The binder covers a patch on a YbjN domain-containing protein from Rhodospirillales, where a tryptophan-bearing helix lies beside loops carrying a second tryptophan, a proline and several charged side chains.

Target: MTSFRAASVRDSSPLDVVEQIVSANEWRFDRPNDQEIAVQVPGRWTDYDFYCAWNEDEDAMHLMLGLDIRVPKERRNAVHELMALVNDRVWMGHFAIWQDESLLVYRHGLPLKGTAGPTLGQIEDLVETALSECDRFYPAFQQVIWGGSSSADALAAALIDTVGEA

Starting 80-residue minibinder: NELLEEIEELVEEWLEELIEEGFSEEQLRIFEKFFGNFLRRLERALNGEYDDLFEGKSDEEILKSASILYEIIKKQLEAQ

Co-folded model of the target and the binder:
């Protein structure tokens, strides 16, 4: 018995779902095409640069939040150390340094192949989690960048602050 | 320089706030060391040295950065 492989082409960009959420939150955005959307999202400490891209060939989405932090060359090793510790505590997504190893970002990939596309609930969850993790760890990265704390101390302070909040 | 003087005044005001709130001498020293580094880097950048943290940033963005760092450091000191 030979299974019939149907050619499957999406009727619309999966970024339409992202735009629905962005519009509902009244965030400013720019969507130049069906493959990318850029959004300015308010956070606890700063505005985050939210970027989402759809790779049609791989049928996957890439979500990225820029924390508006450039990592000086002399602090790159310390920031990488902190990222290793932080990423061990993040259950979804990860922090990275992007663009010539200078820009601090949070990233998450969402494969779509074999599905009808992302649901509103999935995108809401990814965005909420990304914002929460960025808000949570933004102070730790700044402390290490400015040399006021070791990576271990910065992580510990971030974890204590989270536990102590009502 | 006008920006440098403005941030120096803010740091002095913040130090006075920490003193009034009862922060210890050790906590105040950590604060002063942190912002001493910030101010030294800013002064060098204003004198033409390249600095990744200040490159391409407006005076307003630099002032905002200083204010964010104050809130972060204050919270860290309170948690100790």
């Amino acid at each position: 018995m030979t299974s019939f492989r149907a050619a499957s082409v999406r009727d619309s960009s999966p970024l339409d779902v992202v735009e629905q959420i962005v519009s509902a939150n009244e965030w400013r955005f720019d969507r130049p095409n069906d493959q990318e959307i850029a959004v300015q999202v308010p956070g606890r400490w700063t505005d985050y640069d939210f970027y989402c891209a759809w790779n049609e060939d791989e049928d996957a989405m890439h979500l990225m939040l820029g924390l508006d932090i450039r990592v000086p060359k002399e602090r790159r090793n310390a920031v990488h150390e902190l990222m290793a510790l932080v990423n061990d505590r993040v259950w979804m997504g990860h922090f990275a340094i992007w663009q010539d190893e200078s820009l601090l970002v949070y990233r998450h990939g969402l494969p779509l192949k074999g599905t009808a596309g992302p649901t509103l609930g999935q995108i809401e969850d990814l965005v909420e989690t990304a914002l929460s993790e960025c808000d949570r760890f933004y102070p730790a990265f700044q402390q290490v960048i400015w040399g006021g704390s070791s990576s271990a101390d910065a992580l510990a302070a971030a974890l204590i602050d989270t536990v102590g909040e009502a | 320089n006008e920006l440098l003087e403005e941030i120096e005044e803010l740091v002095e005001e913040w130090l006075e706030e920490l003193i009034e709130e009862g922060f210890s001498e050790e906590q105040l020293r950590i604060f002063e060391k942190f912002f001493g580094n910030f101010l030294r880097r800013l002064e060098r950048a204003l004198n033409g040295e390249y600095d990744d943290l200040f490159e391409g940033k407006s005076d307003e963005e630099i002032l905002k950065s200083a204010s964010i760092l104050y809130e972060i450091i204050k919270k860290q000191l309170e948690a100790q």

All structures and changes in binding here come from computation, not experiment.

At the start, binder F34, F38 and R41 (helix 2), L53 and F54 (the following loop) and L69 (helix 3) surround target W146. Binder I72 rests against target W45, Y138, P139 and Q142. Each round mutates the running best, and mutations carry forward only if the variant outranks it.

## Round 1: F34N + R41F

Both original residues touch target W146, and R41 also forms a salt bridge with target E74. Computed binding goes down. No reliable pose emerges, but losing an aromatic contact, the charge pair or both could explain the drop.

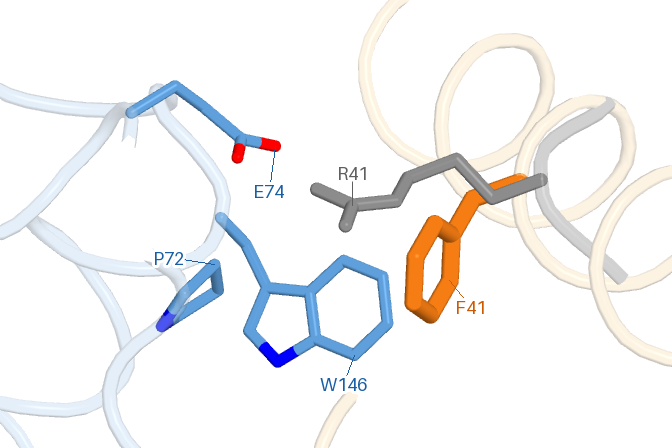
R41F overlaid on the earlier pose near target P72, E74 and W146, with the old side chain gray, the new one orange and target residues blue. These views use one predicted model apiece and draw its polar contacts as dashes; some don't hold up in repeat predictions, and the text doesn't count them.

## Round 2: F38I + L53M + E71W

F38 lies against target W146, L53 against target P72, I145 and W146, and E71 in helix 3 grazes target W45. The variant ranks far lower and cannot be placed with confidence. Disturbing two neighbors of the target's W146 is a plausible cause.

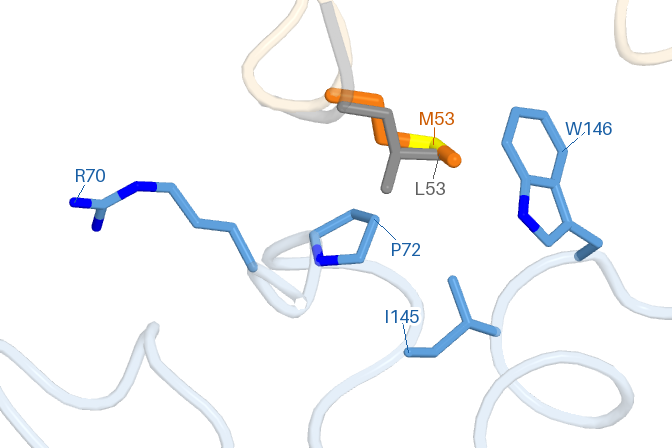
L53M overlaid on the earlier pose, with target R70, P72, I145 and W146.

## Round 3: R41M + L53Y

This replaces the arginine paired with target E74 and the loop leucine beside target P72, I145 and W146. Computed binding goes up, making this the running best.

M41 keeps the contact with target W146, while Y53 touches target I69, P72 and W146 and hydrogen-bonds to target Q142. Binder R44 now pairs with target E74, perhaps making R41 dispensable. Neither mutation can be credited alone.

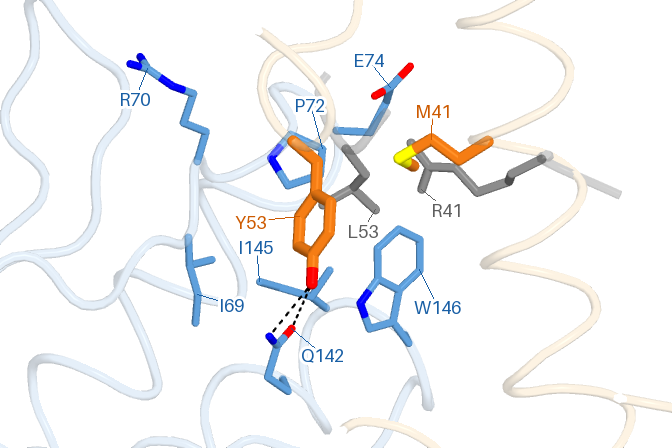
R41M + L53Y with target I69, P72, E74, Q142 and W146.

## Round 4: K75Y

K75, in helix 3, sits near another positive charge, target R44. The calculation strongly disfavors the swap and yields no dependable pose. Removing a repulsion sounds helpful, so the contacts leave this unexplained.

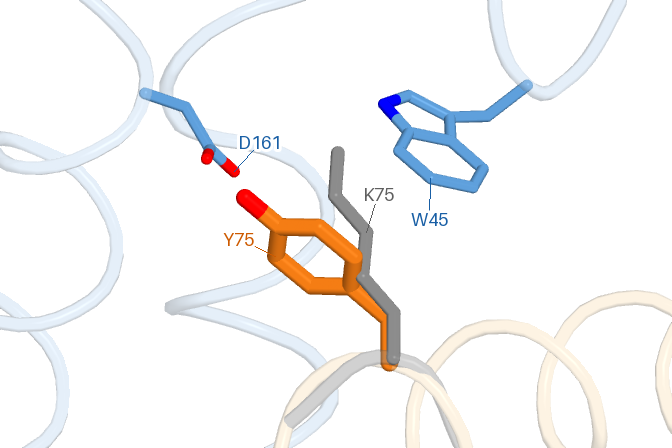
K75Y overlaid on the earlier pose, with target W45 and D161.

## Round 5: F34Y

F34 touches target W146 and G147, and tyrosine adds just a hydroxyl. The predicted effect is large and positive, so Y34 is kept.

The ring retains both contacts, reaches target Q143 and hydrogen-bonds to target S149. Binder K33 also gains a bond to the backbone of target G147. The hydroxyl probably adds a polar anchor without sacrificing aromatic packing.

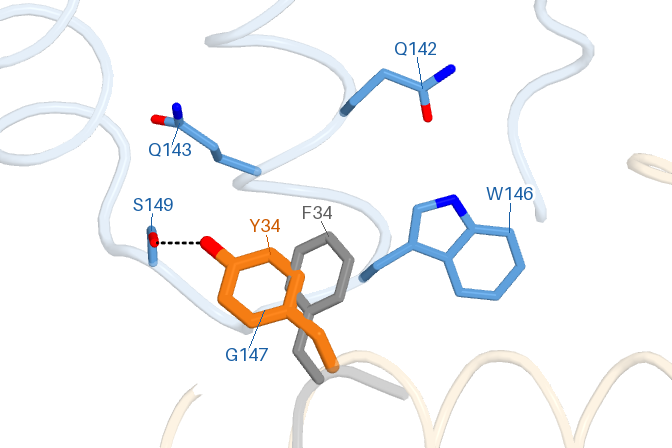
F34Y with target Q143, W146, G147 and S149.

## Round 6: F38T

The helix 2 phenylalanine against target W146 becomes threonine. Computed binding falls sharply, with the pose left uncertain. A small, polar, beta-branched side chain probably cannot cover the indole as a phenyl ring does.

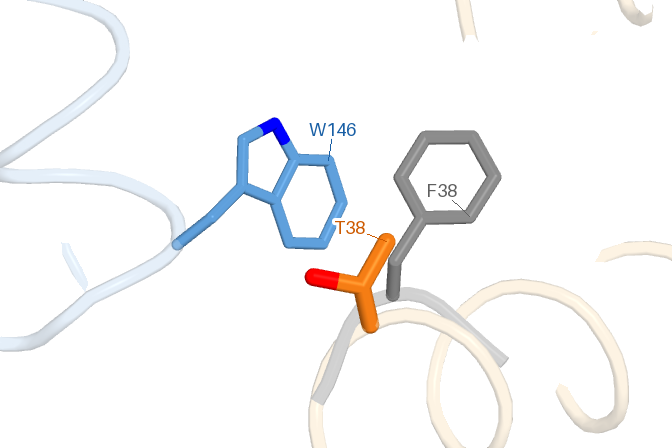
F38T overlaid on the earlier pose beside target W146.

## Round 7: K57M + K75Y

Loop residue K57 forms a salt bridge with target D68, while K75 lies on target W45, near target R44. This pair ranks far worse.

M57 makes no lasting contact, and binder Y34 loses its bond to target S149. Y75 touches target R44 and W45 and hydrogen-bonds to target D161, which apparently does not offset the losses.

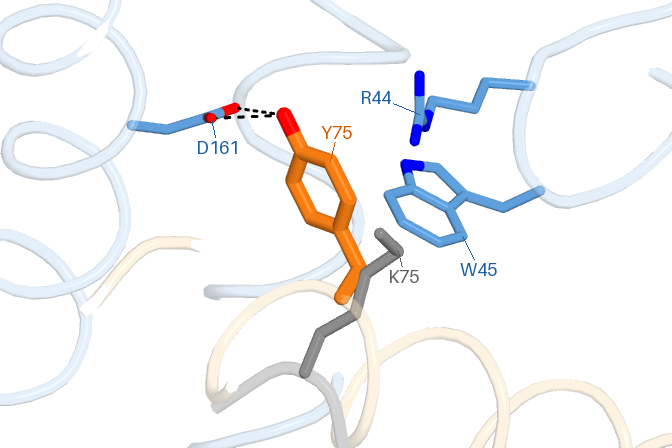
K75Y with target R44, W45 and D161.

## Round 8: S65G + A66S

Neither helix 3 residue touches the target consistently. The variant is strongly disfavored and has no trustworthy pose. Both substitutions lower helix propensity, so the cost may lie in the binder's own fold.

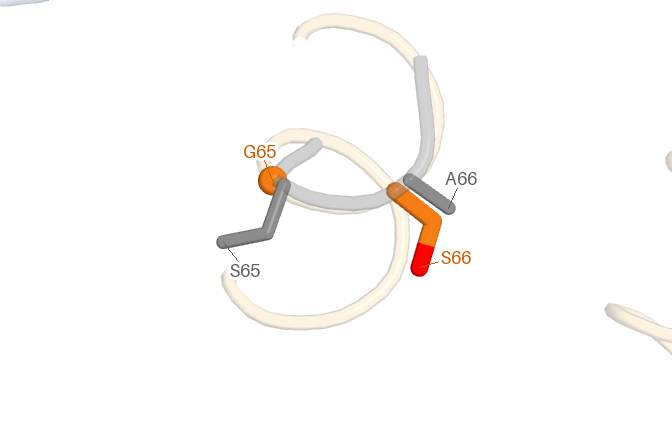
S65G + A66S overlaid on the earlier pose, with no target residue close enough to draw.

## Round 9: L69I + E71Y

In helix 3, L69 contacts target W146 and E71 brushes target W45. Computed binding drops steeply.

I69 still meets target W146 and Y71 rests on target W45, but binder Y53 loses its bond to target Q142, and binder M41 leaves target P72. The mutations may shift neighboring side chains out of position.

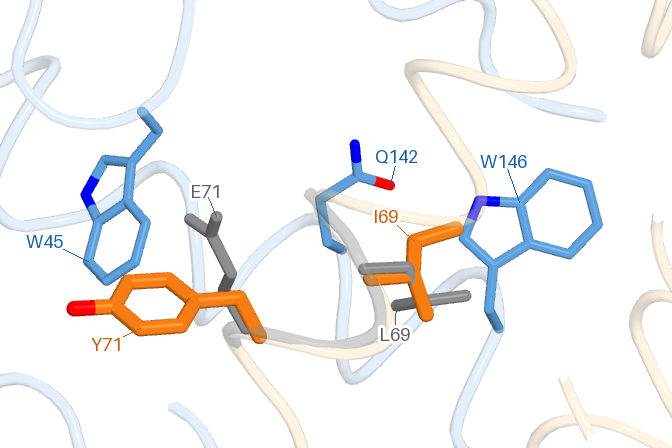
L69I + E71Y with target W45, Q142 and W146.

## Round 10: E32D + D51S + K75Y

E32 (helix 2) and D51 (loop) have no persistent target contacts, whereas K75 leans on target W45. The combination ranks much lower.

D32 and S51 stay off the target, and Y75 touches target R44, W45 and D161. K75Y is the likeliest culprit given round 4, though its contacts do not show why.

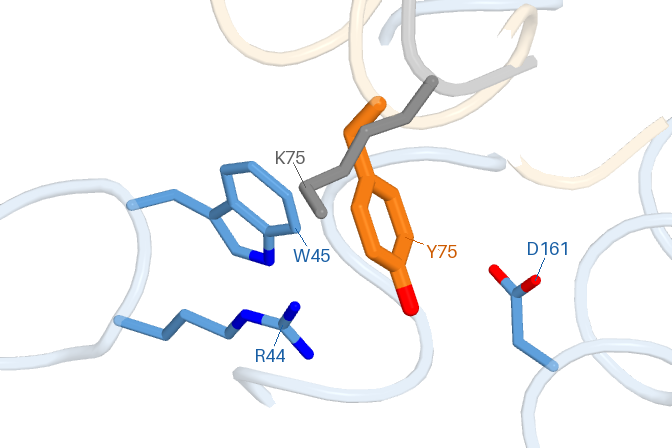
K75Y beside target R44, W45 and D161.

## Round 11: Y50L + S65G

Loop residue Y50 hydrogen-bonds to the backbone of target K73, and S65 has no regular target partner. The predicted effect is strongly negative, with no clear pose. Leucine cannot make that bond and glycine may loosen helix 3, so either could be responsible.

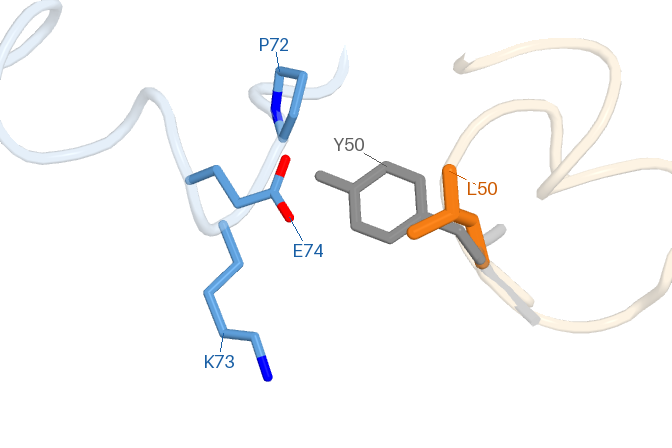
Y50L overlaid on the earlier pose, with target P72, K73 and E74.

## Round 12: Y53F

Y53 sits against target P72, I145 and W146 and hydrogen-bonds to target Q142. Without its hydroxyl, computed binding goes far down.

F53 keeps target P72 and W146 but loses both the bond and target I145. This isolates the hydroxyl, which likely helps position the ring as well.

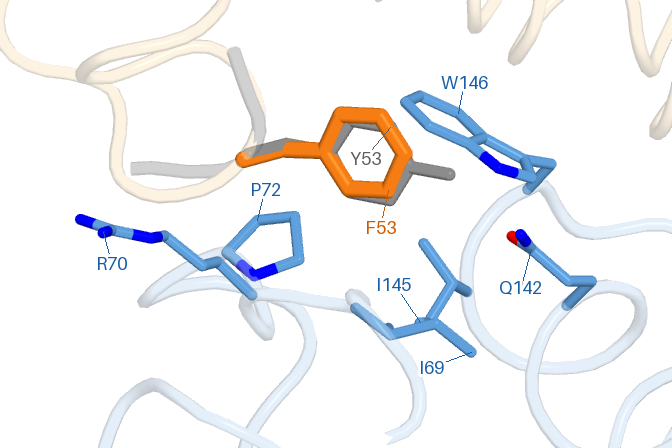
Y53F with target P72, Q142, I145 and W146.

## Round 13: K33L + Y50H + Q76Y

K33 (helix 2) and Y50 hydrogen-bond to the target backbone at G147 and K73 respectively, and Q76 (helix 3) bonds to target Q143. The variant ranks higher, and all three mutations carry forward.

L33 only skims target W146 and G147, as H50 does target K73. Y76 lies against target Q143 and A157. Its broader surface may outweigh the lost bonds, but its contribution is not isolated.

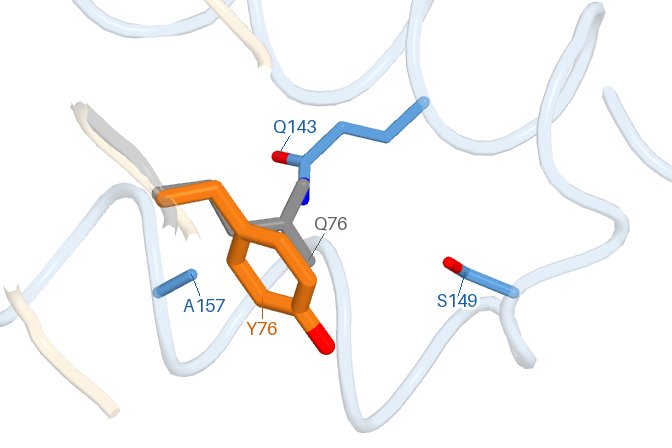
Q76Y with target Q143, S149 and A157.

## Round 14: F35M + A66S

F35 in helix 2 and A66 in helix 3 lack stable target contacts. The calculation disfavors the pair. Their replacements make none either, so altered packing within the binder is a possible cause.

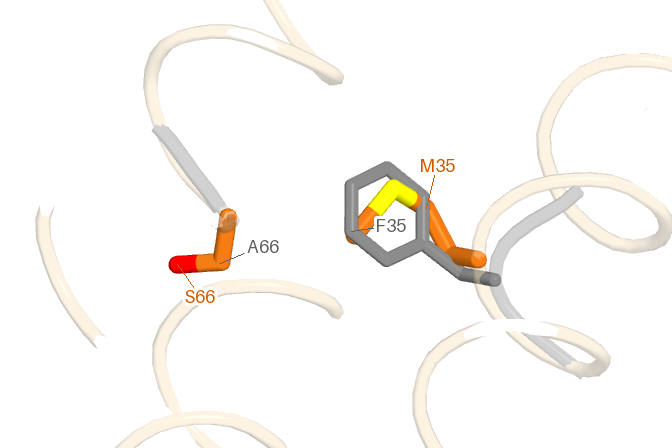
F35M + A66S, with no target residue near enough to draw.

## Round 15: N37K + E71D

N37, in helix 2, hydrogen-bonds to the backbone of target W146, and E71 rests on target W45. The result ranks far worse.

K37 touches target W146 and bonds to the backbone of target I145 instead, but approaches the positive target R75. The shorter D71 hardly reaches target W45. Repulsion and lost packing may outweigh a new salt bridge between binder K75 and target D161.

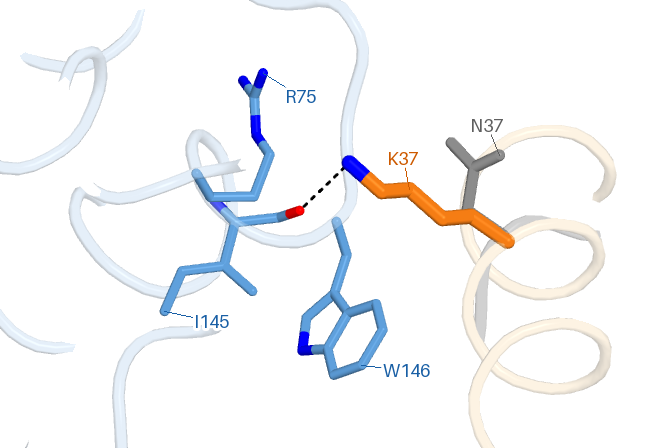
N37K with target R75, I145 and W146.

## Round 16: Y53M

Methionine replaces the loop tyrosine that spans target P72, Q142, I145 and W146. Computed binding declines heavily.

M53 retains only target P72 and W146, and binder F54 comes off that tryptophan. As with phenylalanine, hydrophobic contact alone seems insufficient here.

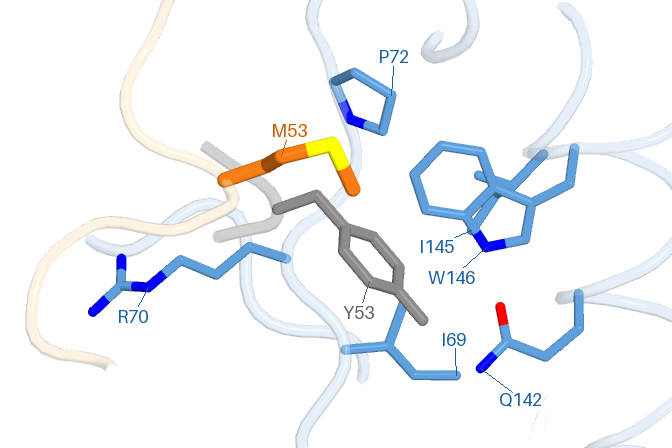
Y53M with target P72, Q142, I145 and W146.

## Round 17: H50L

H50 makes only glancing contact with target K73. Leucine ranks far lower, and its pose is unresolved. So light a contact hardly explains this, but the loop may need a polar aromatic ring, which tyrosine and histidine both supply.

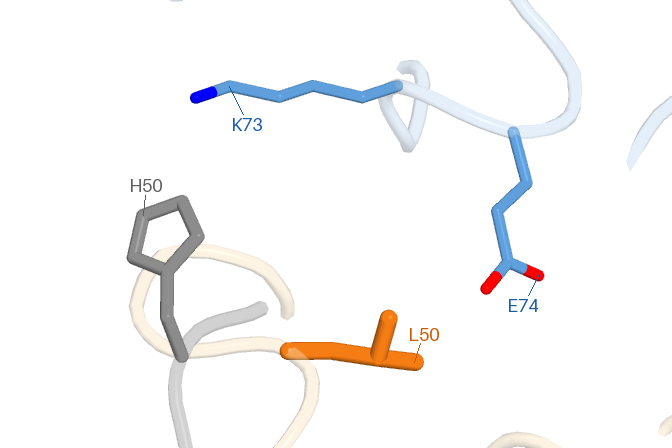
H50L with target K73 and E74.

## Round 18: M41L

M41 contacts target P72 and W146. The predicted effect is negative.

L41 keeps both contacts, and binder E71 and K75 gain salt bridges to target R44 and D161 respectively. The contacts do not account for the decline, although unbranched methionine may fit more closely.

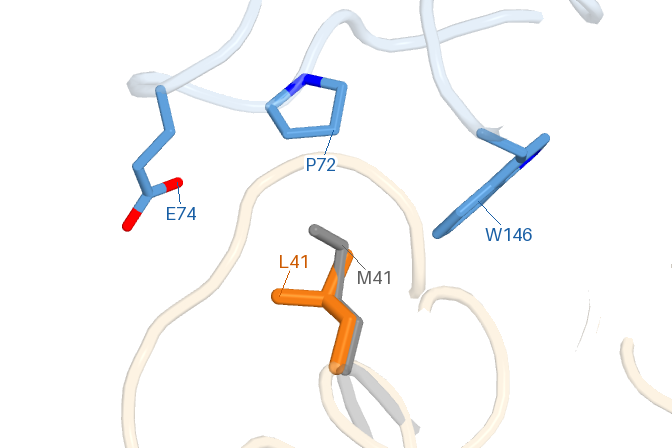
M41L with target P72, E74 and W146.

## What the predictions favor

The overall best comes from round 13 and carries K33L + F34Y + R41M + Y50H + L53Y + Q76Y. It ranks far above the start, with a confidently predicted interface.

Final sequence: NELLEEIEELVEEWLEELIEEGFSEEQLRIFELYFGNFLRMLERALNGEHDDYFEGKSDEEILKSASILYEIIKKYLEAQ

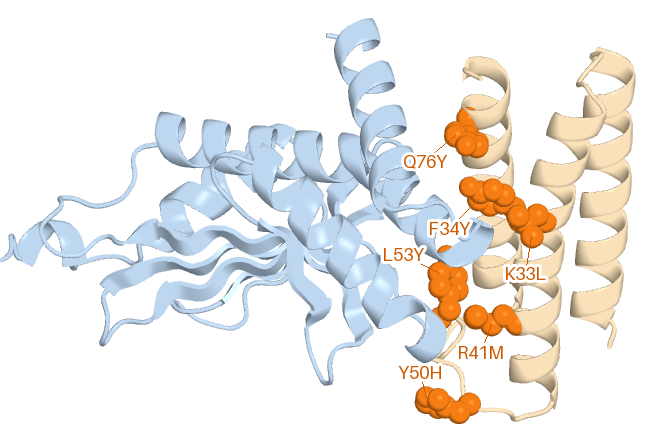
The final complex, with the target pale blue, the binder pale orange and side chains that differ from the start as orange spheres.

The predictions favor enclosing target W146 with aromatic and aliphatic side chains, here binder Y34, F38, M41, Y53, F54 and L69. Single mutations support phenylalanine over threonine at 38, methionine over leucine at 41, and tyrosines at 34 and 53, whose hydroxyls reach target S149 and Q142.

Around that core, neutral binder N37 bonds to the target backbone, and positive binder R44 and K57 pair with target E74 and D68. Binder I68 and I72 cover target W45 and Y138, while binder Y76 extends the packing to target A157.

The calculations disfavor removing either anchoring hydroxyl, and placing leucine at binder position 50 or tyrosine at 75. Combined mutations also suggest, less firmly, avoiding a positive charge near target R75 and helix-weakening substitutions, even at positions that do not touch the target.